# Tuning a minibinder against a bacterial plasmid stabilization protein

The target is a bacterial plasmid stabilization protein: MKIEIRSSLLKDIKKIQKAQKLRLEEVYLSLKECEEIAQIPNIKKLKGFENFYRIRIGDYRLGLAIEDDMVILLHFLHRKDIYKFFP

The starting design is a 69-residue minibinder: MEEEEEEEAAAADAWDEEYNAALDEVIKLMEAAKRGGLSGKSRETIQRRAHYVLERSFARVREEEEEED

Folding the sequences together gives this model.
């Protein structure tokens, strides 16, 4: 799928340790190659929202939206922090 | 052996600073573009830059892992 990166994501990843960057890369590549978002493991749609999703990556969460067949990457934060900012 | 590890750490730190500066520049461009309204071409160019910087960060981490072996 096509990917759009938001400034909020770039700000989040500045603080990410090397191990978390490698795990994020694996998911990023899967998103680029997938035809449908449902093919992504550990993904869930957020309750009460129509187009917001999160992907579990260990103790971290990748927050994203889907618009017009495009994946919009919004946040990559620890599970205890992400829902303060996402969606 | 310890000297070699110290040199590798210093090189990684310098690269991380350069990478963070590139990230900050793209972030700044994205935020300025939101205020000024975007042409489709400008938006595409900023996104291409963002993907490049992100992918370079991933490649750098992989290169560091290989050097440890």
């Amino acid at each position: 799928m096509k990917i759009e990166i938001r400034s909020s994501l770039l700000k989040d990843i500045k603080k990410i340790q090397k191990a978390q960057k490698l795990r994020l890369e694996e998911v990023y590549l899967s998103l680029k190659e997938c035809e449908e978002i449902a093919q992504i493991p550990n993904i869930k749609k957020l309750k009460g929202f129509e187009n917001f999703y999160r992907i579990r990556i260990g103790d971290y969460r990748l927050g994203l939206a889907i618009e017009d067949d495009m994946v919009i990457l919004l946040h990559f934060l620890h599970r205890k922090d992400i829902y303060k900012f996402f969606p | 052996m310890e000297e070699e590890e110290e040199e590798e750490a210093a090189a990684a730190d310098a690269w991380d600073e350069e990478y963070n500066a590139a990230l900050d520049e793209v972030i700044k461009l994205m935020e300025a573009a939101k205020r000024g309204g975007l042409s489709g071409k400008s938006r595409e160019t900023i996104q291409r830059r963002a993907h490049y910087v992100l992918e370079r960060s991933f490649a750098r981490v992989r290169e560091e892992e290989e050097e440890e072996d």

All structures and binding outcomes here are computed, not measured.

The binder lays two helices against the target. On helix 1, L23, V26, I27 and M30 gather around target L10, while D24 and E31 form salt bridges with target K14 and K11. On helix 2, Q47 and H51 hydrogen-bond to the backbone of target I5 and I3, F58 rests against target K21, L24, E25 and Y28, and E55 reaches target Y28 and K32. This design is the first running best.

## E31F+F58Y

Q: Would E31F+F58Y be predicted to bind less well than the running best?

A: Yes, far less well. The candidate cannot be placed reliably on the target, so its contacts are unknown. F31 cannot keep the salt bridge to target K11, and Y58 adds a hydroxyl to a well-surrounded ring; either might be responsible.

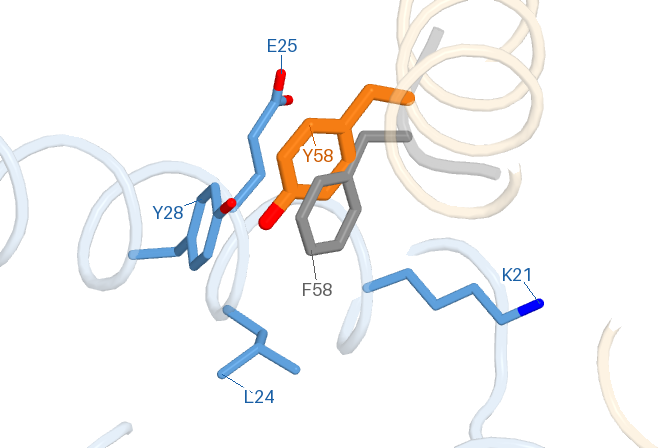
F58Y laid onto the earlier pose beside target K21, L24, E25 and Y28, with the old side chain gray, the new orange and the target blue. Throughout, dashed lines are the polar contacts of just the one model drawn; the text follows the consensus of the predictions, so the two can differ.

## L23K+I27N

Q: Should L23K+I27N be considered a predicted downgrade?

A: No, essentially a lateral move. N27 gives up target L10 and K11, but K23 lies along both. The binder's D16 replaces D24 as partner to target K14, and its Y19 reaches target L10, so rearrangement may offset the losses.

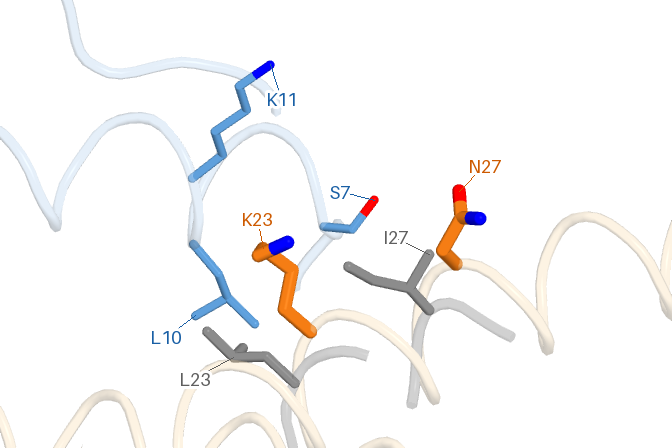
L23K+I27N near target S7, L10 and K11, with the old binder laid onto the new pose.

## K34E+V61A+E65A

Q: Following K34E+V61A+E65A, how does predicted binding compare with the running best?

A: It is better, and this becomes the running best. K34 had no lasting contact, whereas E34 lies against target R6 and hydrogen-bonds to target S7, backbone included. A61 keeps valine's partners, and position 65 stays marginal. An acid beside arginine is a plausible gain, though no candidate isolates it.

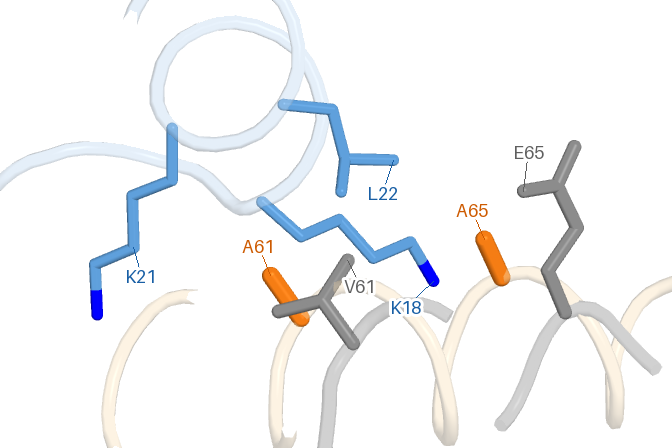
V61A+E65A beside target K18, K21 and L22.

## M30Y+E64D

Q: Would M30Y+E64D be expected to bind less well?

A: Yes, less well. M30 fits against target I5, R6, S7 and L10, but Y30 only grazes the first two, and helix 1 loses both salt bridges. Position 64 hardly reaches target K18 either way, so the bulky ring is the likelier cause.

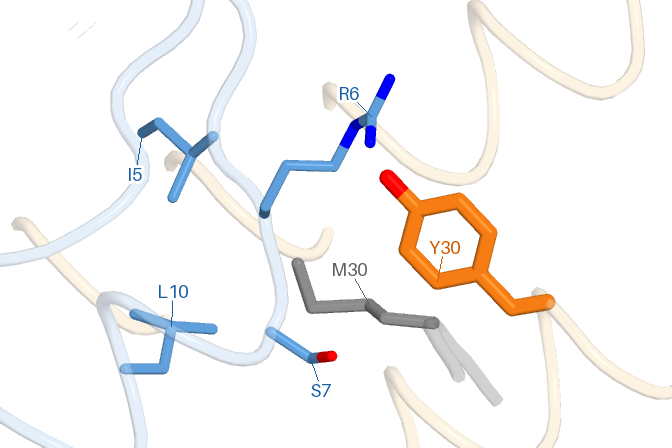
M30Y beside target I5, R6, S7 and L10.

## M30L+H51M+A61Q

Q: Is M30L+H51M+A61Q a downgrade in the predictions?

A: No, it is about level. L30 retains target S7 and L10, and Q61 keeps alanine's partners. M51 holds target I5 but loses histidine's hydrogen bonds to target I3 and Y28, which suggests that those bonds are dispensable here.

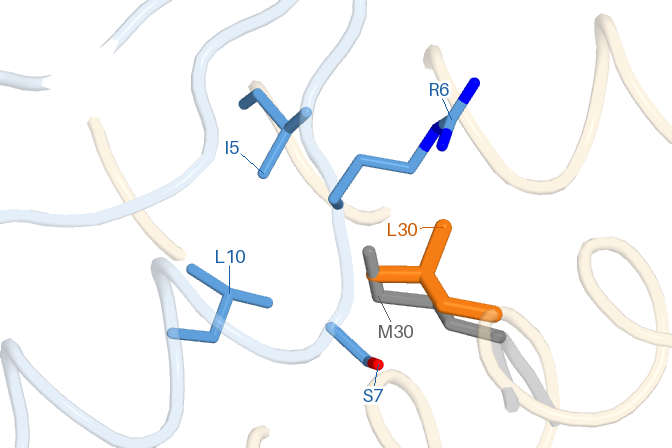
M30L beside target I5, R6, S7 and L10.

## S57V+F58H

Q: After S57V+F58H, how does modelled binding compare?

A: It is worse. V57 trades a hydrogen bond with target K21 for nonpolar contact. H58 keeps target E25 and Y28 but loses K21 and L24; a smaller, more polar ring probably covers this patch poorly.

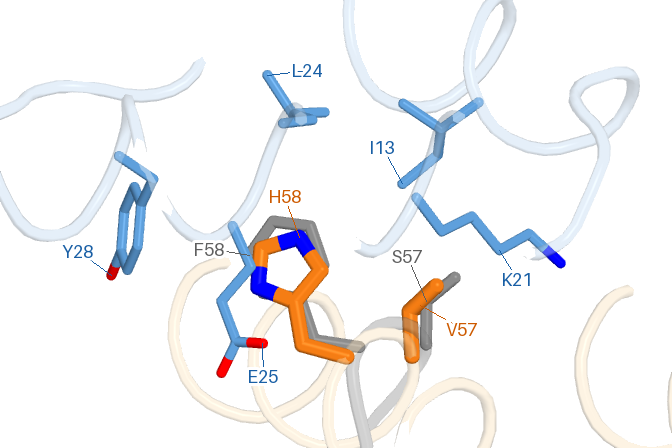
S57V+F58H among target I13, K21, L24, E25 and Y28.

## Y19F+V53L

Q: Would Y19F+V53L be predicted to bind less well?

A: No, better, and it becomes the running best. Position 19 has no lasting target contact before or after, and L53 loses valine's contact with target L10. The binder's L54 gains target I13, perhaps through a subtle repacking, but the contacts explain little.

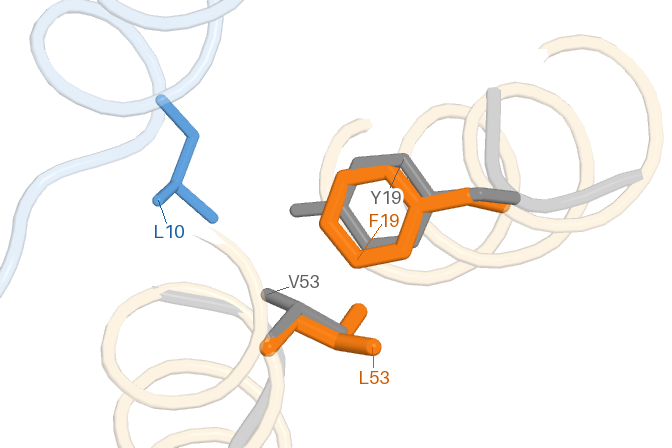
Y19F+V53L shown with target L10.

## Q47Y

Q: Should Q47Y count as a predicted downgrade?

A: Yes, a downgrade. Y47 still touches target E4, but the hydrogen bond to the target's I5 backbone disappears, as does the binder's A50 contact with I5. Glutamine's amide seems to suit this exposed strand edge in a way the ring cannot.

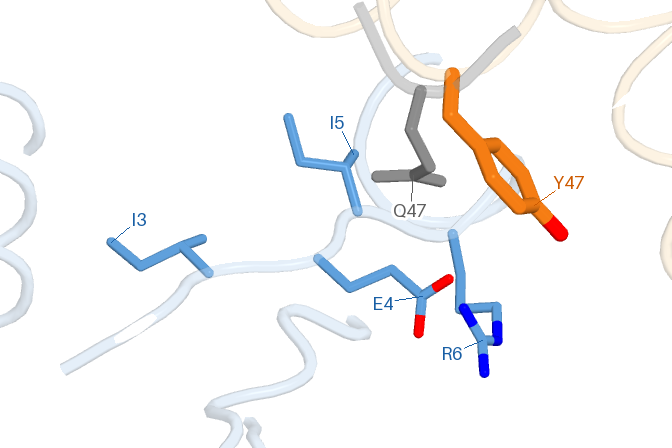
Q47Y beside target I3, E4, I5 and R6.

## A61E

Q: Following A61E, how does computed binding compare?

A: It is worse. E61 keeps target K18, K21 and L22 and even adds a salt bridge to K21, while the binder's L54 loses target L10. Since the similarly sized glutamine was tolerated in combination, the cost may lie in partly burying a charge.

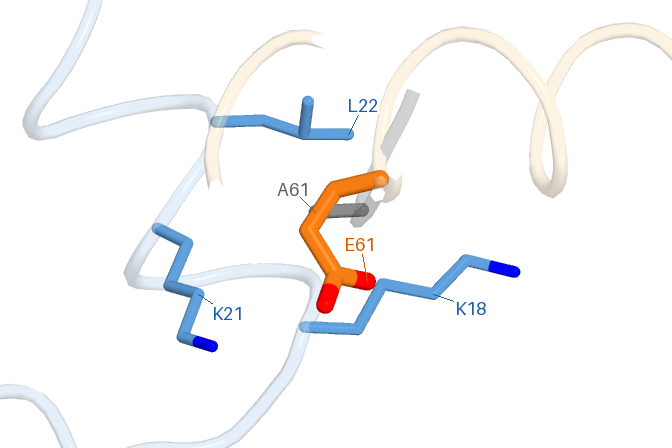
A61E beside target K18, K21 and L22.

## E8S+M30L+H51N

Q: Would E8S+M30L+H51N be expected to bind less well?

A: No, about as well. Position 8 stays out of contact, and L30 retains only target S7. N51 preserves the hydrogen bond to the target's I3 backbone but drops the one to target Y28. Positions 30 and 51 again appear to have some latitude.

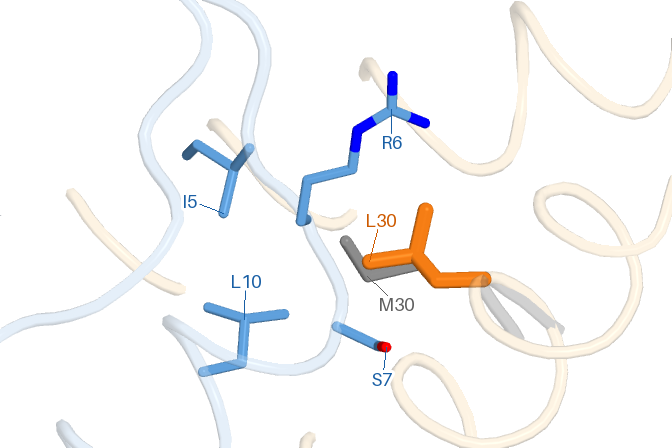
M30L shown with target I5, R6, S7 and L10.

## E31Y+F58G

Q: Is E31Y+F58G a downgrade, as modelled?

A: Yes. Y31 gives up the salt bridge to target K11 and only brushes target S7. G58 leaves the ring's patch largely uncovered, and glycine also tends to weaken helices. Either mutation could explain the decline.

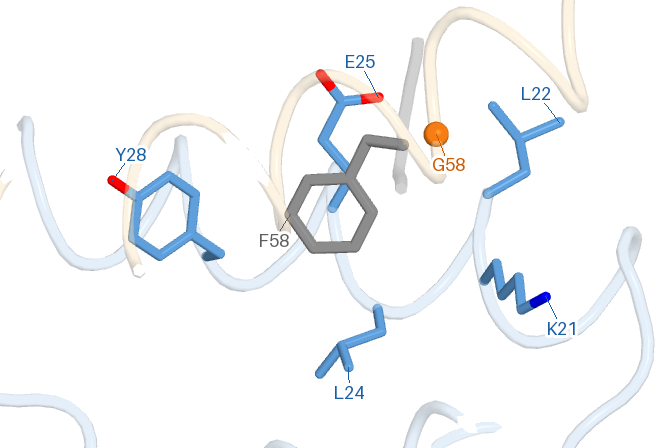
F58G beside target K21, L22, L24, E25 and Y28.

## Q47V+E55A

Q: With Q47V+E55A, how does predicted binding compare?

A: It is worse. V47 has no side-chain amide to bond with the target's I5 backbone, and A55 loses both the hydrogen bond to target Y28 and the salt bridge to target K32. The decline agrees with Q47Y, though both mutations may contribute.

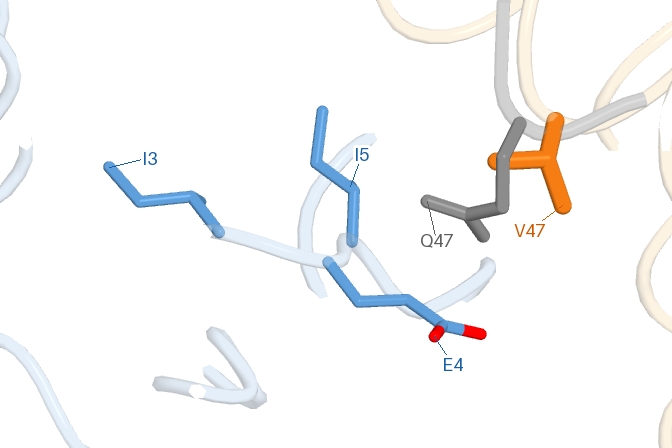
Q47V beside target I3, E4 and I5.

## D69Q

Q: Would D69Q be predicted to bind less well?

A: No, better, and it becomes the running best. The mutation removes a negative charge from the binder's last residue, which sits in a loop with no lasting target contact before or after. The contacts do not explain the gain.

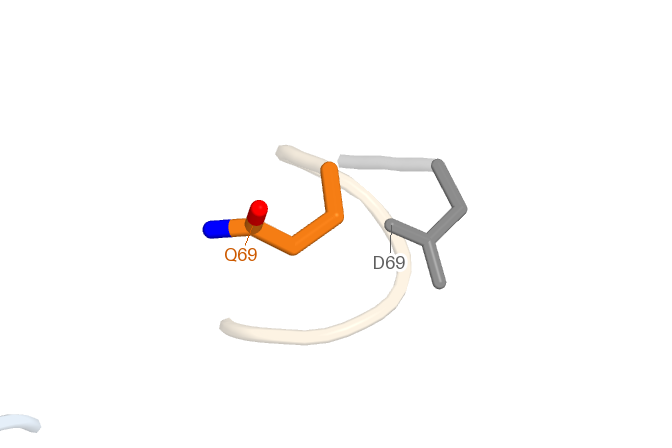
D69Q, with no target residue near enough to draw.

## E55D+F58R

Q: Should E55D+F58R be considered a predicted downgrade?

A: Yes, a large one. The shorter D55 keeps target K32 but loses target Y28, and R58 holds none of the ring's contacts. The pose shifts, pulling the binder's L54 off target L10 and I13. A charged side chain is probably a poor substitute for phenylalanine on this patch.

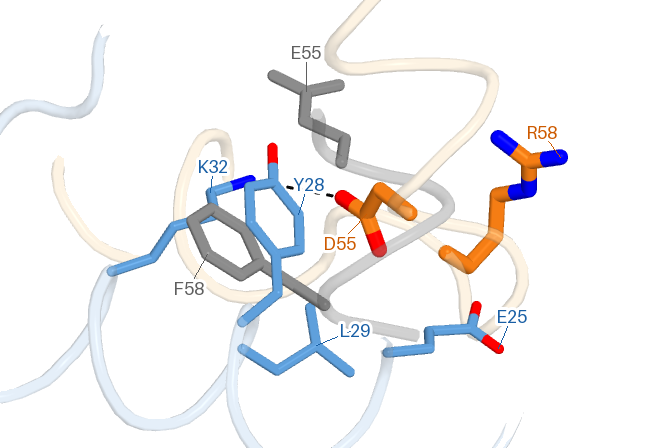
E55D+F58R near target E25, Y28, L29 and K32, with the old binder laid onto the new pose.

## L23A+E31D

Q: Following L23A+E31D, how does modelled binding compare?

A: It is worse. A23 keeps target K14 but loses target L10. D31 hydrogen-bonds to target S7 instead of pairing with target K11. Both side chains may simply be too short, consistent with the long K23 being tolerated earlier.

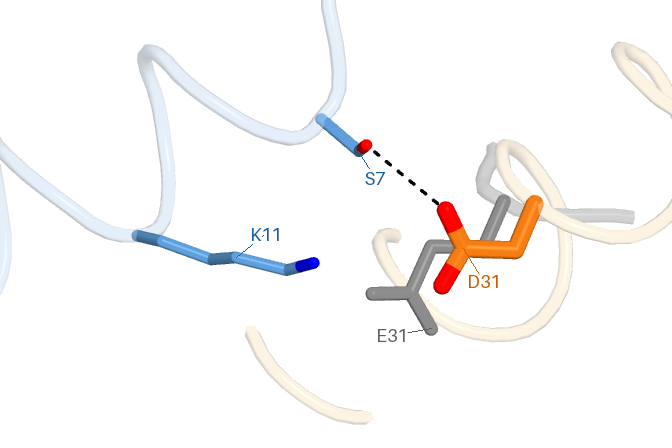
E31D beside target S7 and K11.

## A9D

Q: Would A9D be expected to bind less well?

A: No, about as well. Neither side chain at this early position in helix 1 makes lasting target contact, so the added charge apparently matters little.

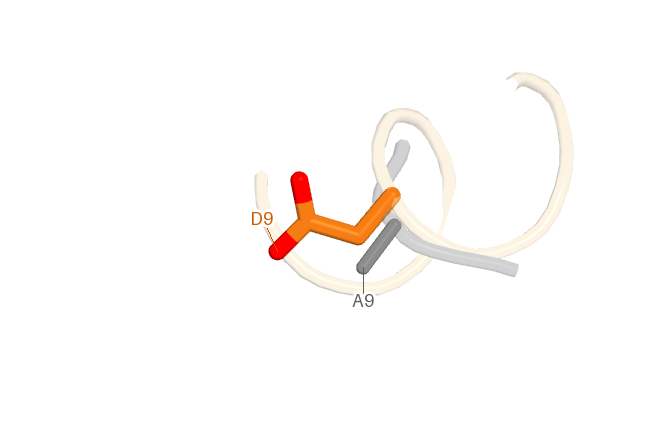
A9D, with no target residue close enough to show.

## D24E+E31K+L54V

Q: Is D24E+E31K+L54V a predicted downgrade?

A: Yes. E24 preserves the salt bridge to target K14, but K31 puts a positive charge near target K11. V54 keeps target I5 and I13 while losing L10 and Y28. Repulsion and thinner hydrophobic contact are both plausible causes.

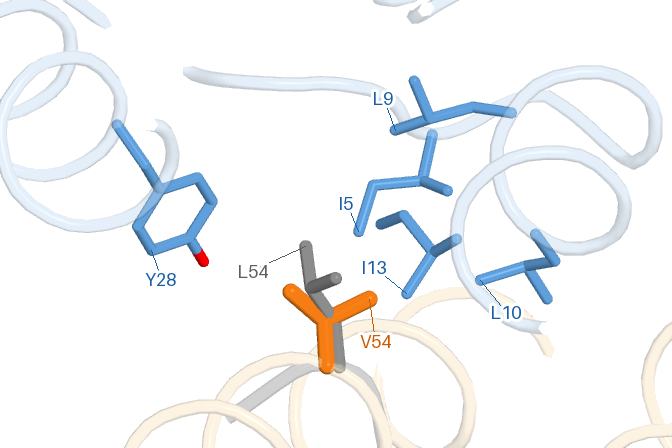
L54V among target I5, L9, L10, I13 and Y28.

## A32D+T45R

Q: After A32D+T45R, how does computed binding compare?

A: It is comparable. Neither position has a lasting target contact before or after, which probably explains why the new charges make little difference.

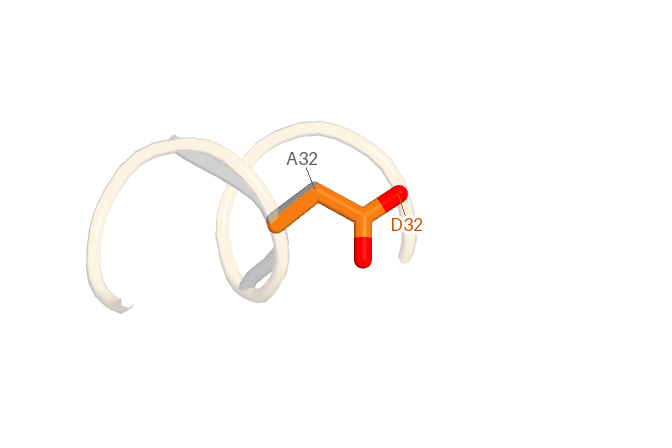
A32D, with no target residue within drawing range.

## What this target wants

The best design carries Y19F+K34E+V53L+V61A+E65A+D69Q. It has a confidently modelled interface and is predicted to bind far better than the start.

Its sequence is: MEEEEEEEAAAADAWDEEFNAALDEVIKLMEAAERGGLSGKSRETIQRRAHYLLERSFARAREEAEEEQ

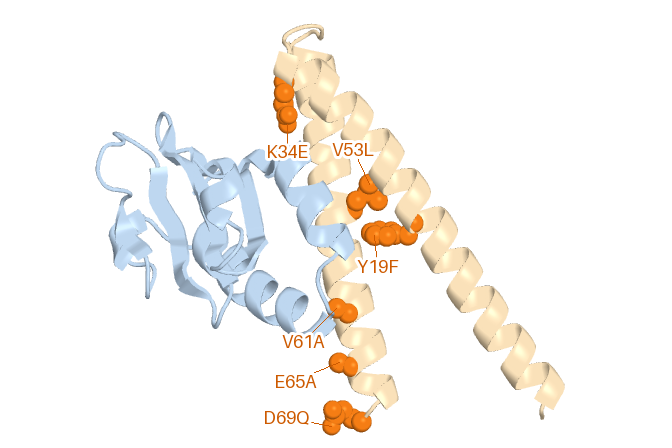
The final complex, with the target pale blue, the binder pale orange and side chains that differ from the start as orange spheres.

The predictions favor a hydrophobic center: binder F58 against target L24 and Y28, L54 across target I5, L10, I13 and Y28, and L23, I27 and M30 around target L10. Every candidate replacing F58 fares worse, though each carries a second mutation. Position 30 appears to accept methionine or leucine, and position 51 tolerates methionine or asparagine alongside that leucine.

Around this center, the predictions favor polar side chains with the right reach: Q47 for the target's I5 backbone, E31 for target K11, E34 for target R6 and S7, E55 for target Y28 and K32, and an acid for target K14. Of these, only Q47 is tested alone. Position 61 appears best left uncharged.

They disfavor tyrosine at binder positions 30 and 47, glutamate at 61, lysine at 31 and shortened side chains at 31, 54 and 55. An extra salt bridge does not guarantee a predicted gain, and a mutation outside the interface can still bring one.